# Binder mutations against a Spirosoma ArsR/SmtB regulator

The target is a metalloregulator ArsR/SmtB family transcription factor from unclassified Spirosoma.

Target sequence: MPNLSIDRAADVLKAVAHPSRIRIVLALTQQASINVSSLQQQLQLEQSLLSQHLTKLKDKKILISQRQGSEIYYSLADPTVVDVLQLMLILTESKRKHRV

Starting minibinder: HDDFERLQARYLRELRRFAREVLDILDSDEFGRHFRDDDQEEEVRDFFRRFFRRYERALKSATSPAEADRIFRRLLNSSFILLGAAIILLNSN

Predicted starting complex, target first:
Amino acid sequence: MPNLSIDRAADVLKAVAHPSRIRIVLALTQQASINVSSLQQQLQLEQSLLSQHLTKLKDKKILISQRQGSEIYYSLADPTVVDVLQLMLILTESKRKHRV
Amino acid sequence: HDDFERLQARYLRELRRFAREVLDILDSDEFGRHFRDDDQEEEVRDFFRRFFRRYERALKSATSPAEADRIFRRLLNSSFILLGAAIILLNSN
Repeated sequence: MPNLSIDRAADVLKAVAHPSRIRIVLALTQQASINVSSLQQQLQLEQSLLSQHLTKLKDKKILISQRQGSEIYYSLADPTVVDVLQLMLILTESKRKHRV
Repeated sequence: HDDFERLQARYLRELRRFAREVLDILDSDEFGRHFRDDDQEEEVRDFFRRFFRRYERALKSATSPAEADRIFRRLLNSSFILLGAAIILLNSN
């Protein structure tokens, strides 16, 4: 049974603590599976930089990849990362609305 | 008599009990002290309510015991990750 998953939560938060990696995750919420060429075009990132971000997200099991012919497609391994992003937004933006 | 419907109903009861436990944790003194104000706490509570409602709908739509079990296991795992993330984010203030 998973304990309170602080270590996994930290891995997920670190993995999405980068604007390009947030944009990759958000693109995959809009389109369930996207190849590298389409991600590069959508995000306007150099292929080597995009590849580094995809590798980091895959290494943390946030993404999975599948080769189909000459293309590599990426998708979310588990949609929990989307929920973590929403929680991050709530907790970071709500801090600016102080009431005493 | 449908054994799957009884299993599904059991998972729904367990989900509702677990959701109450999570909301109680958010209201606890230890957790609640880290919220900036009542508005922030309510936003986090609403987030978890929406999260649990999404899984409730998924369980109601399940068509097999294996699917229901997979949905419930994902609910538990995601909840523990989300609670851990909330602790980290609140303590990084």

All structures and binding effects described here are computed predictions, not measurements.

Variant 1. The binder receives Thr63→Lys, in a loop with no lasting target contact, and Phe80→Gly, where the ring grazes target residues Pro2 to Ser5. The pair is predicted to improve binding and becomes the running best. Gly80 forms a backbone-to-backbone hydrogen bond with target Ser5, and binder Phe18 and Glu21 now reach the target's N-terminus. Since Lys63 stays clear of the target, the likely explanation is that removing the ring lets the backbones approach.

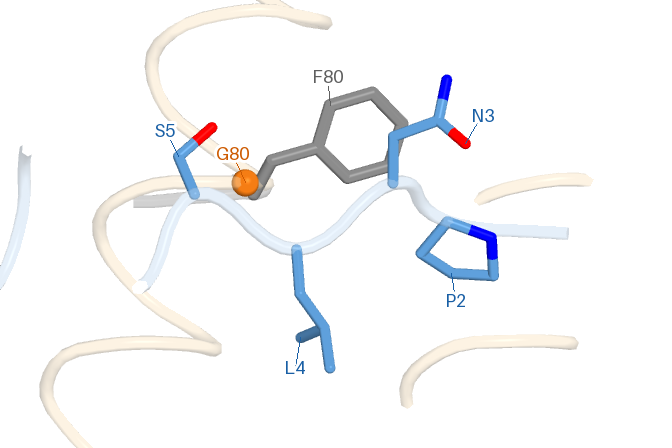
Phe80→Gly beside target Pro2, Asn3, Leu4 and Ser5, with the old side chain gray, the new one orange and target residues blue. Each close-up shows one of several predicted models, with close polar atoms joined by dashes; the description keeps to bonds found in a majority of the models.

Variant 2. Glu21→Leu replaces a hydrogen bond partner of the target's Met1 backbone, and Leu89→Val shortens a side chain lying against target Leu13, Leu87, Met88 and Leu91. This variant ranks far worse than the running best. Leu21 holds no contact, and Val89 keeps only Leu13 and Leu91. Either loss could be responsible.

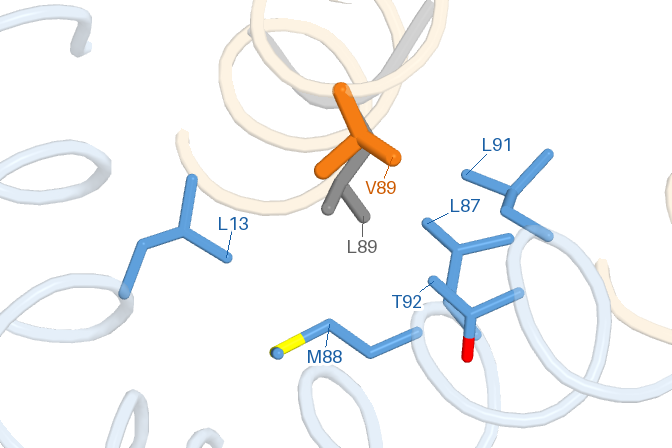
Leu89→Val among target Leu13, Leu87, Met88 and Leu91.

Variant 3. Phe51→Tyr adds a hydroxyl to a ring that skims target Asp83, while Ile88→His alters a residue resting on target Ala9, Ala10 and Leu13. Binding is predicted to be worse. Tyr51 leans more fully on Asp83, but His88 retains only Leu13. A polar ring probably suits this nonpolar patch poorly.

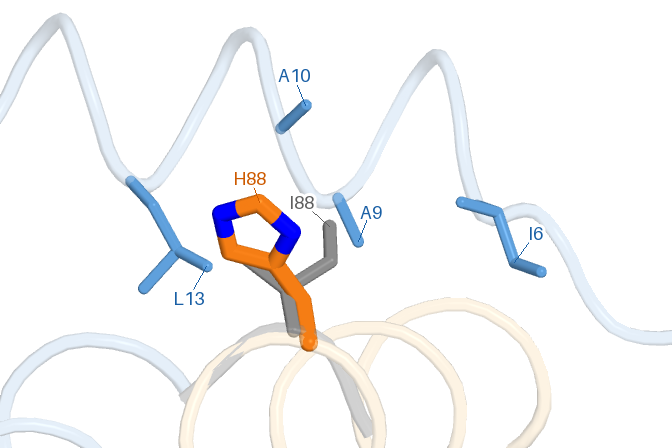
Ile88→His facing target Ile6, Ala9, Ala10 and Leu13.

Variant 4. Glu43→Thr changes a neighbor of target Ile90, and Ile87→Val trims a residue touching target Leu4 and Ile6. The calculation favors the pair, which joins the running best. Thr43 still meets Ile90, and Val87 keeps only Ile6. The contacts do not explain the gain, though removing a charge beside nonpolar Ile90 may help.

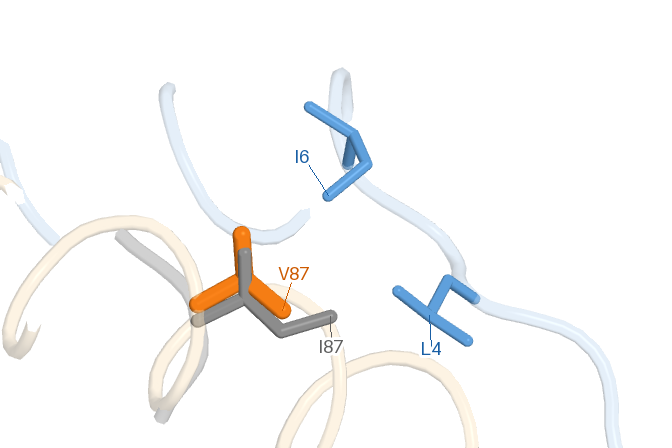
Ile87→Val next to target Leu4 and Ile6.

Variant 5. Glu21→Trp changes the residue contacting target Met1 and Pro2, and Leu83→Pro changes a contact with target Leu4 in the binder's fourth helix. Together they are predicted to impair binding severely. Trp21 spreads over Met1, Pro2 and Leu4 without the hydrogen bond, while binder Val22, Ile25 and Val87 lose contacts. Pro83 still touches Leu4, but lacking a backbone NH, it may distort the helix.

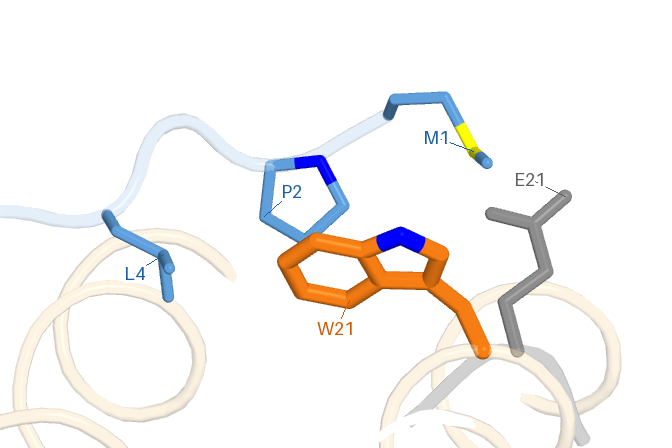
Glu21→Trp alongside target Met1, Pro2 and Leu4.

Variant 6. Glu21→Met comes with Asn93→Gln, exchanging residues that hydrogen bond to target Met1 and Lys95, respectively. The result ranks worse. Met21 lies against Met1 and Pro2, and Gln93 only brushes Lys95. Nonpolar contact apparently fails to make up for the lost hydrogen bonds.

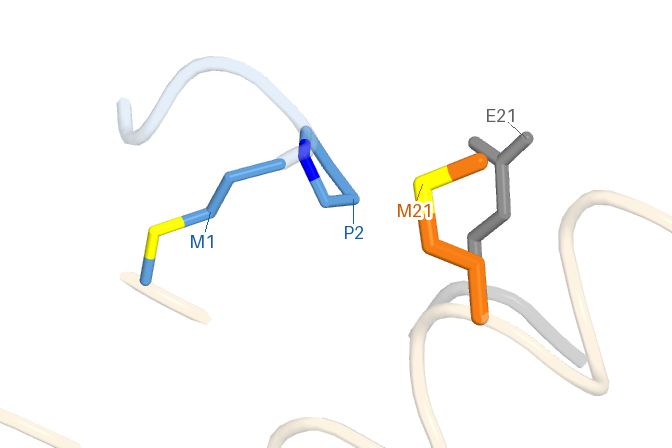
Glu21→Met near target Met1 and Pro2.

Variant 7. Arg36→Phe replaces a loop residue that hydrogen bonds to target Ser94 and touches His98, and Arg54→Leu replaces the salt bridge partner of target Asp83. The calculation strongly disfavors this variant. Neither new side chain stays in contact with the target. These polar sites probably need arginine's reach, hydrogen bond donors or charge, although the two effects cannot be separated.

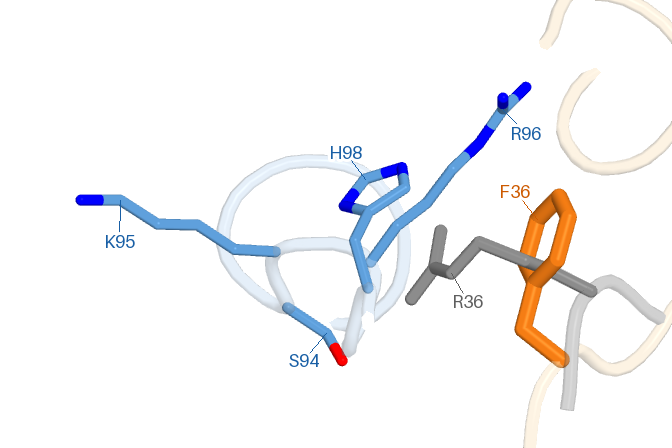
Arg36→Phe by target Ser94, Lys95, Arg96 and His98.

Variant 8. Ile81→Val shortens a residue set against target Arg8, Ala9 and Thr80, and Leu89→Val again shortens the one amid target Leu13, Leu87, Met88 and Leu91. Predicted binding is much worse. Val81 keeps its partners, whereas Val89 again loses Leu87 and Met88. The repeat casts suspicion on Val89, though it is never tested alone.

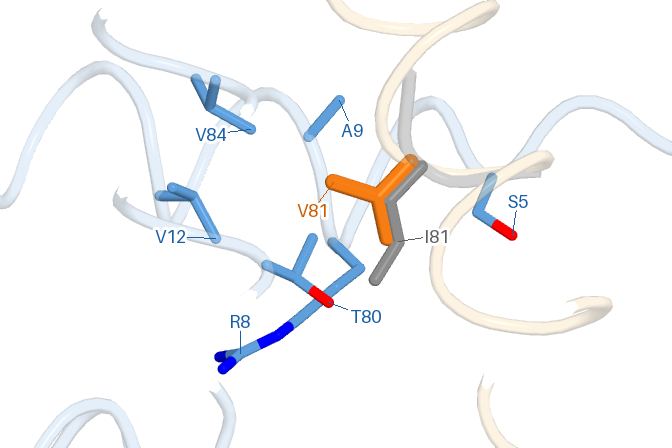
Ile81→Val with target Arg8, Ala9, Thr80 and their neighbors.

Variant 9. Ile81→Met revisits the site at target Arg8, Ala9 and Thr80, while Leu90→Glu alters a contact with target Leu91. The combination is predicted to be very damaging. The calculation cannot place the binder reliably, so no new contacts can be read. A charge against a leucine is one plausible cause, and the loss of isoleucine's branched shape is another.

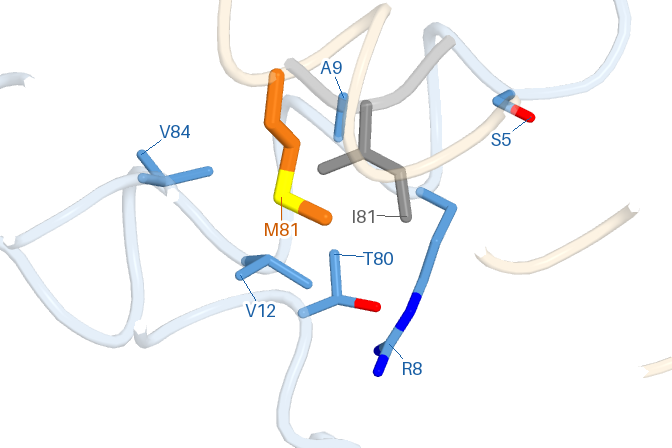
Ile81→Met in the region of target Arg8, Ala9 and Thr80.

Variant 10. Arg50→Val changes a residue at the fringe of target Ile90, and Leu90→Met changes the binder's contact with target Leu91. This variant ranks below the running best. Val50 makes no contact, and Met90 still meets Leu91, but binder Leu89 loses target Leu87 and binder Val22 loses target Pro2. The fit may have shifted, though the contacts offer no clear cause.

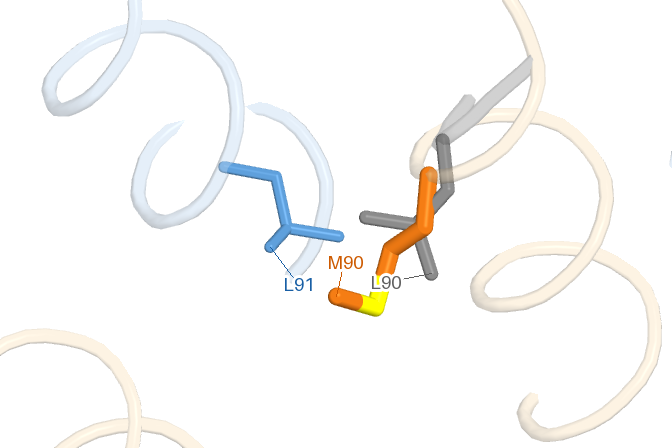
Leu90→Met against target Leu91.

Variant 11. Ile25→Phe enlarges a residue touching target Pro2, and Ser78→Gly removes a side chain that hydrogen bonds to target Thr80. The pair is predicted to be advantageous and is carried into the running best. Phe25 covers Met1, Pro2 and Leu4, while Gly78 has only a glancing contact with Thr80. Broader nonpolar coverage may outweigh the lost bond, or glycine may itself ease the fit.

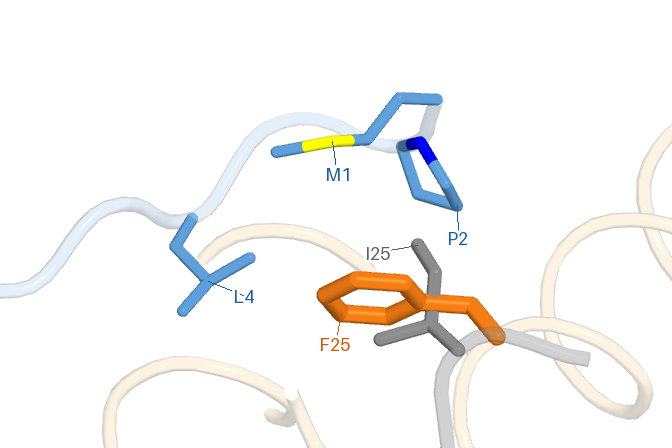
Ile25→Phe beside target Met1, Pro2 and Leu4.

Variant 12. Phe47→Leu replaces a ring spanning target Asp83, Gln86 and Leu87, and Ile88→Met changes the contact with target Ala9, Ala10 and Leu13. The variant is predicted to bind far worse. Met88 adds target Ile6, but Leu47 loses Asp83, as does binder Phe51. Despite new contacts from binder Gln40 and Val44, the ring's breadth or isoleucine's shape seems hard to replace.

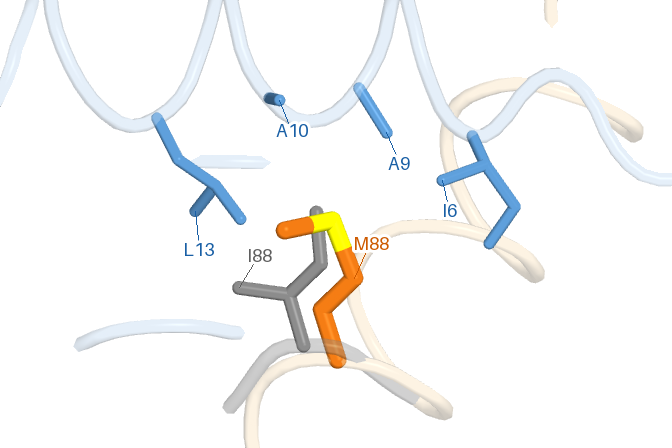
Ile88→Met facing target Ile6, Ala9, Ala10 and Leu13.

Variant 13. Glu30→Ala and Gly78→Leu alter residues that lightly touch target Met1 and Thr80, respectively. They rank much worse, and the modelled complex is too uncertain to interpret. Since serine and glycine both allow a defined interface, leucine may be too bulky at position 78, though Ala30 could contribute.

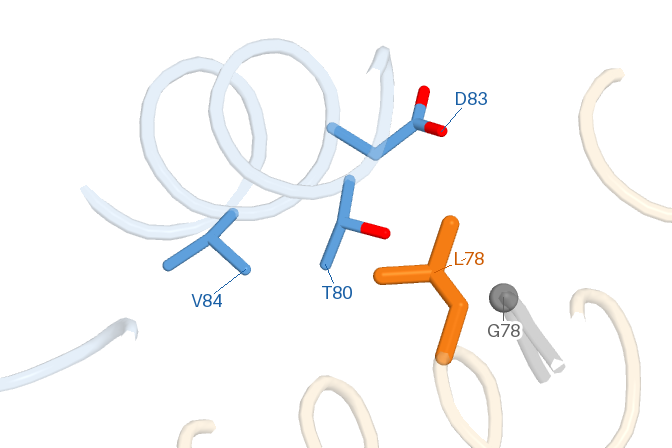
Gly78→Leu near target Thr80, Asp83 and Val84.

Variant 14. Phe47→Met replaces the ring over target Asp83, Gln86 and Leu87, and Ser92→Trp replaces a loop residue hydrogen bonded to target Lys95. These mutations are predicted to impair binding. Met47 gains target Ile90, but it and binder Phe51 both lose Asp83, echoing variant 12. Trp92 gives up Lys95 for target Met1. Either the missing ring or the missing hydrogen bonds could account for the decline.

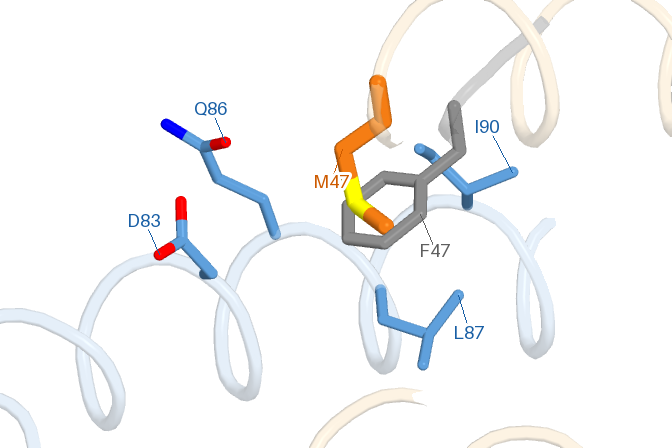
Phe47→Met over target Asp83, Gln86, Leu87 and Ile90.

Variant 15. Val44→Leu enlarges a residue just reaching target Leu91. Leu89→Ala truncates one that touches target Leu13, Leu87, Met88 and Leu91 and whose backbone bonds to target Lys95. The calculation disfavors the pair. Leu44 only grazes Leu87, and Ala89 keeps just Met88, probably leaving the hydrophobic patch underfilled. The penalty is milder than in the Val89 variants, so size at position 89 cannot explain everything.

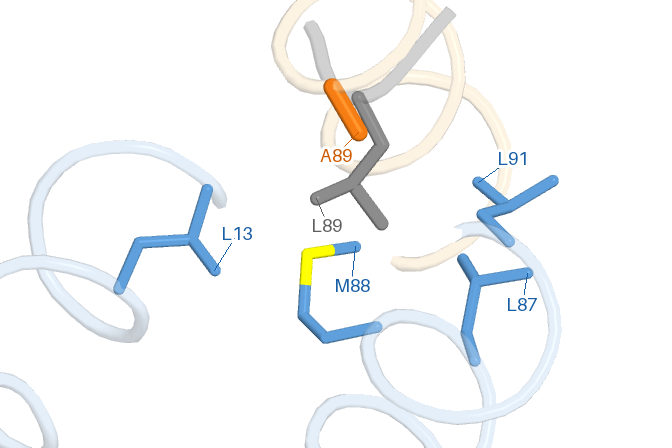
Leu89→Ala among target Leu13, Leu87, Met88 and Leu91.

Variant 16. Leu82→Met changes a residue lying on target Asp83 and Val84, and Ile88→Val shortens the one on target Ala9, Ala10 and Leu13. This variant ranks far worse. Met82 additionally reaches target Leu87, but Val88 loses both alanines, as histidine did. Valine is probably too short to cover the patch.

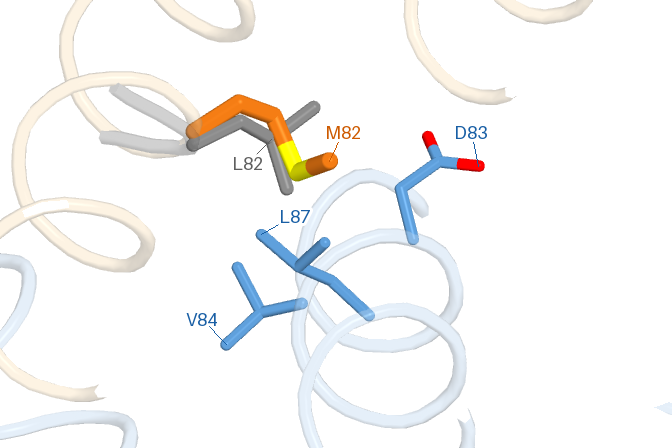
Leu82→Met next to target Asp83, Val84 and Leu87.

The best design overall is variant 11, which carries Ile25→Phe, Glu43→Thr, Thr63→Lys, Ser78→Gly, Phe80→Gly and Ile87→Val. It ranks far better than the starting binder, and its interface is predicted with confidence.

Final sequence: HDDFERLQARYLRELRRFAREVLDFLDSDEFGRHFRDDDQEETVRDFFRRFFRRYERALKSAKSPAEADRIFRRLLNGSGILLGAAVILLNSN

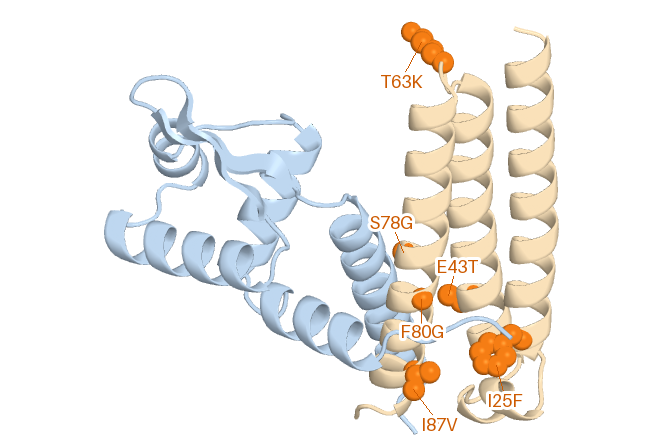
The final complex, with the target pale blue, the binder pale orange and side chains that differ from the start as orange spheres.

Because the mutations come in pairs, preferences at single positions are inferences. The predictions favor a largely nonpolar face on the binder's fourth helix. Ile81 covers target Arg8, Ala9 and Thr80, Ile88 covers Ala9, Ala10 and Leu13, and Leu89 spans Leu13, Leu87, Met88 and Leu91, with binder Leu82 and Leu90 alongside. That helix appears to do best with little bulk at positions 78 and 80, where Gly80 bonds to the backbone of target Ser5.

Around this core, the predictions favor aromatic rings at binder position 25, over the target's N-terminus, and position 47, over target Asp83, Gln86 and Leu87. They favor uncharged Thr43 beside target Ile90, and polar partners at the rim: Arg54 for target Asp83, Arg36 for Ser94 and His98, and Ser92 for Lys95. Binder Glu21 also appears worth keeping.

The calculation disfavors variants that shorten binder residue 88 or 89, put polar or charged groups against the hydrophobic patches, place proline in the fourth helix, or trade the rim's polar residues for nonpolar ones. An added contact is not enough by itself to improve predicted binding.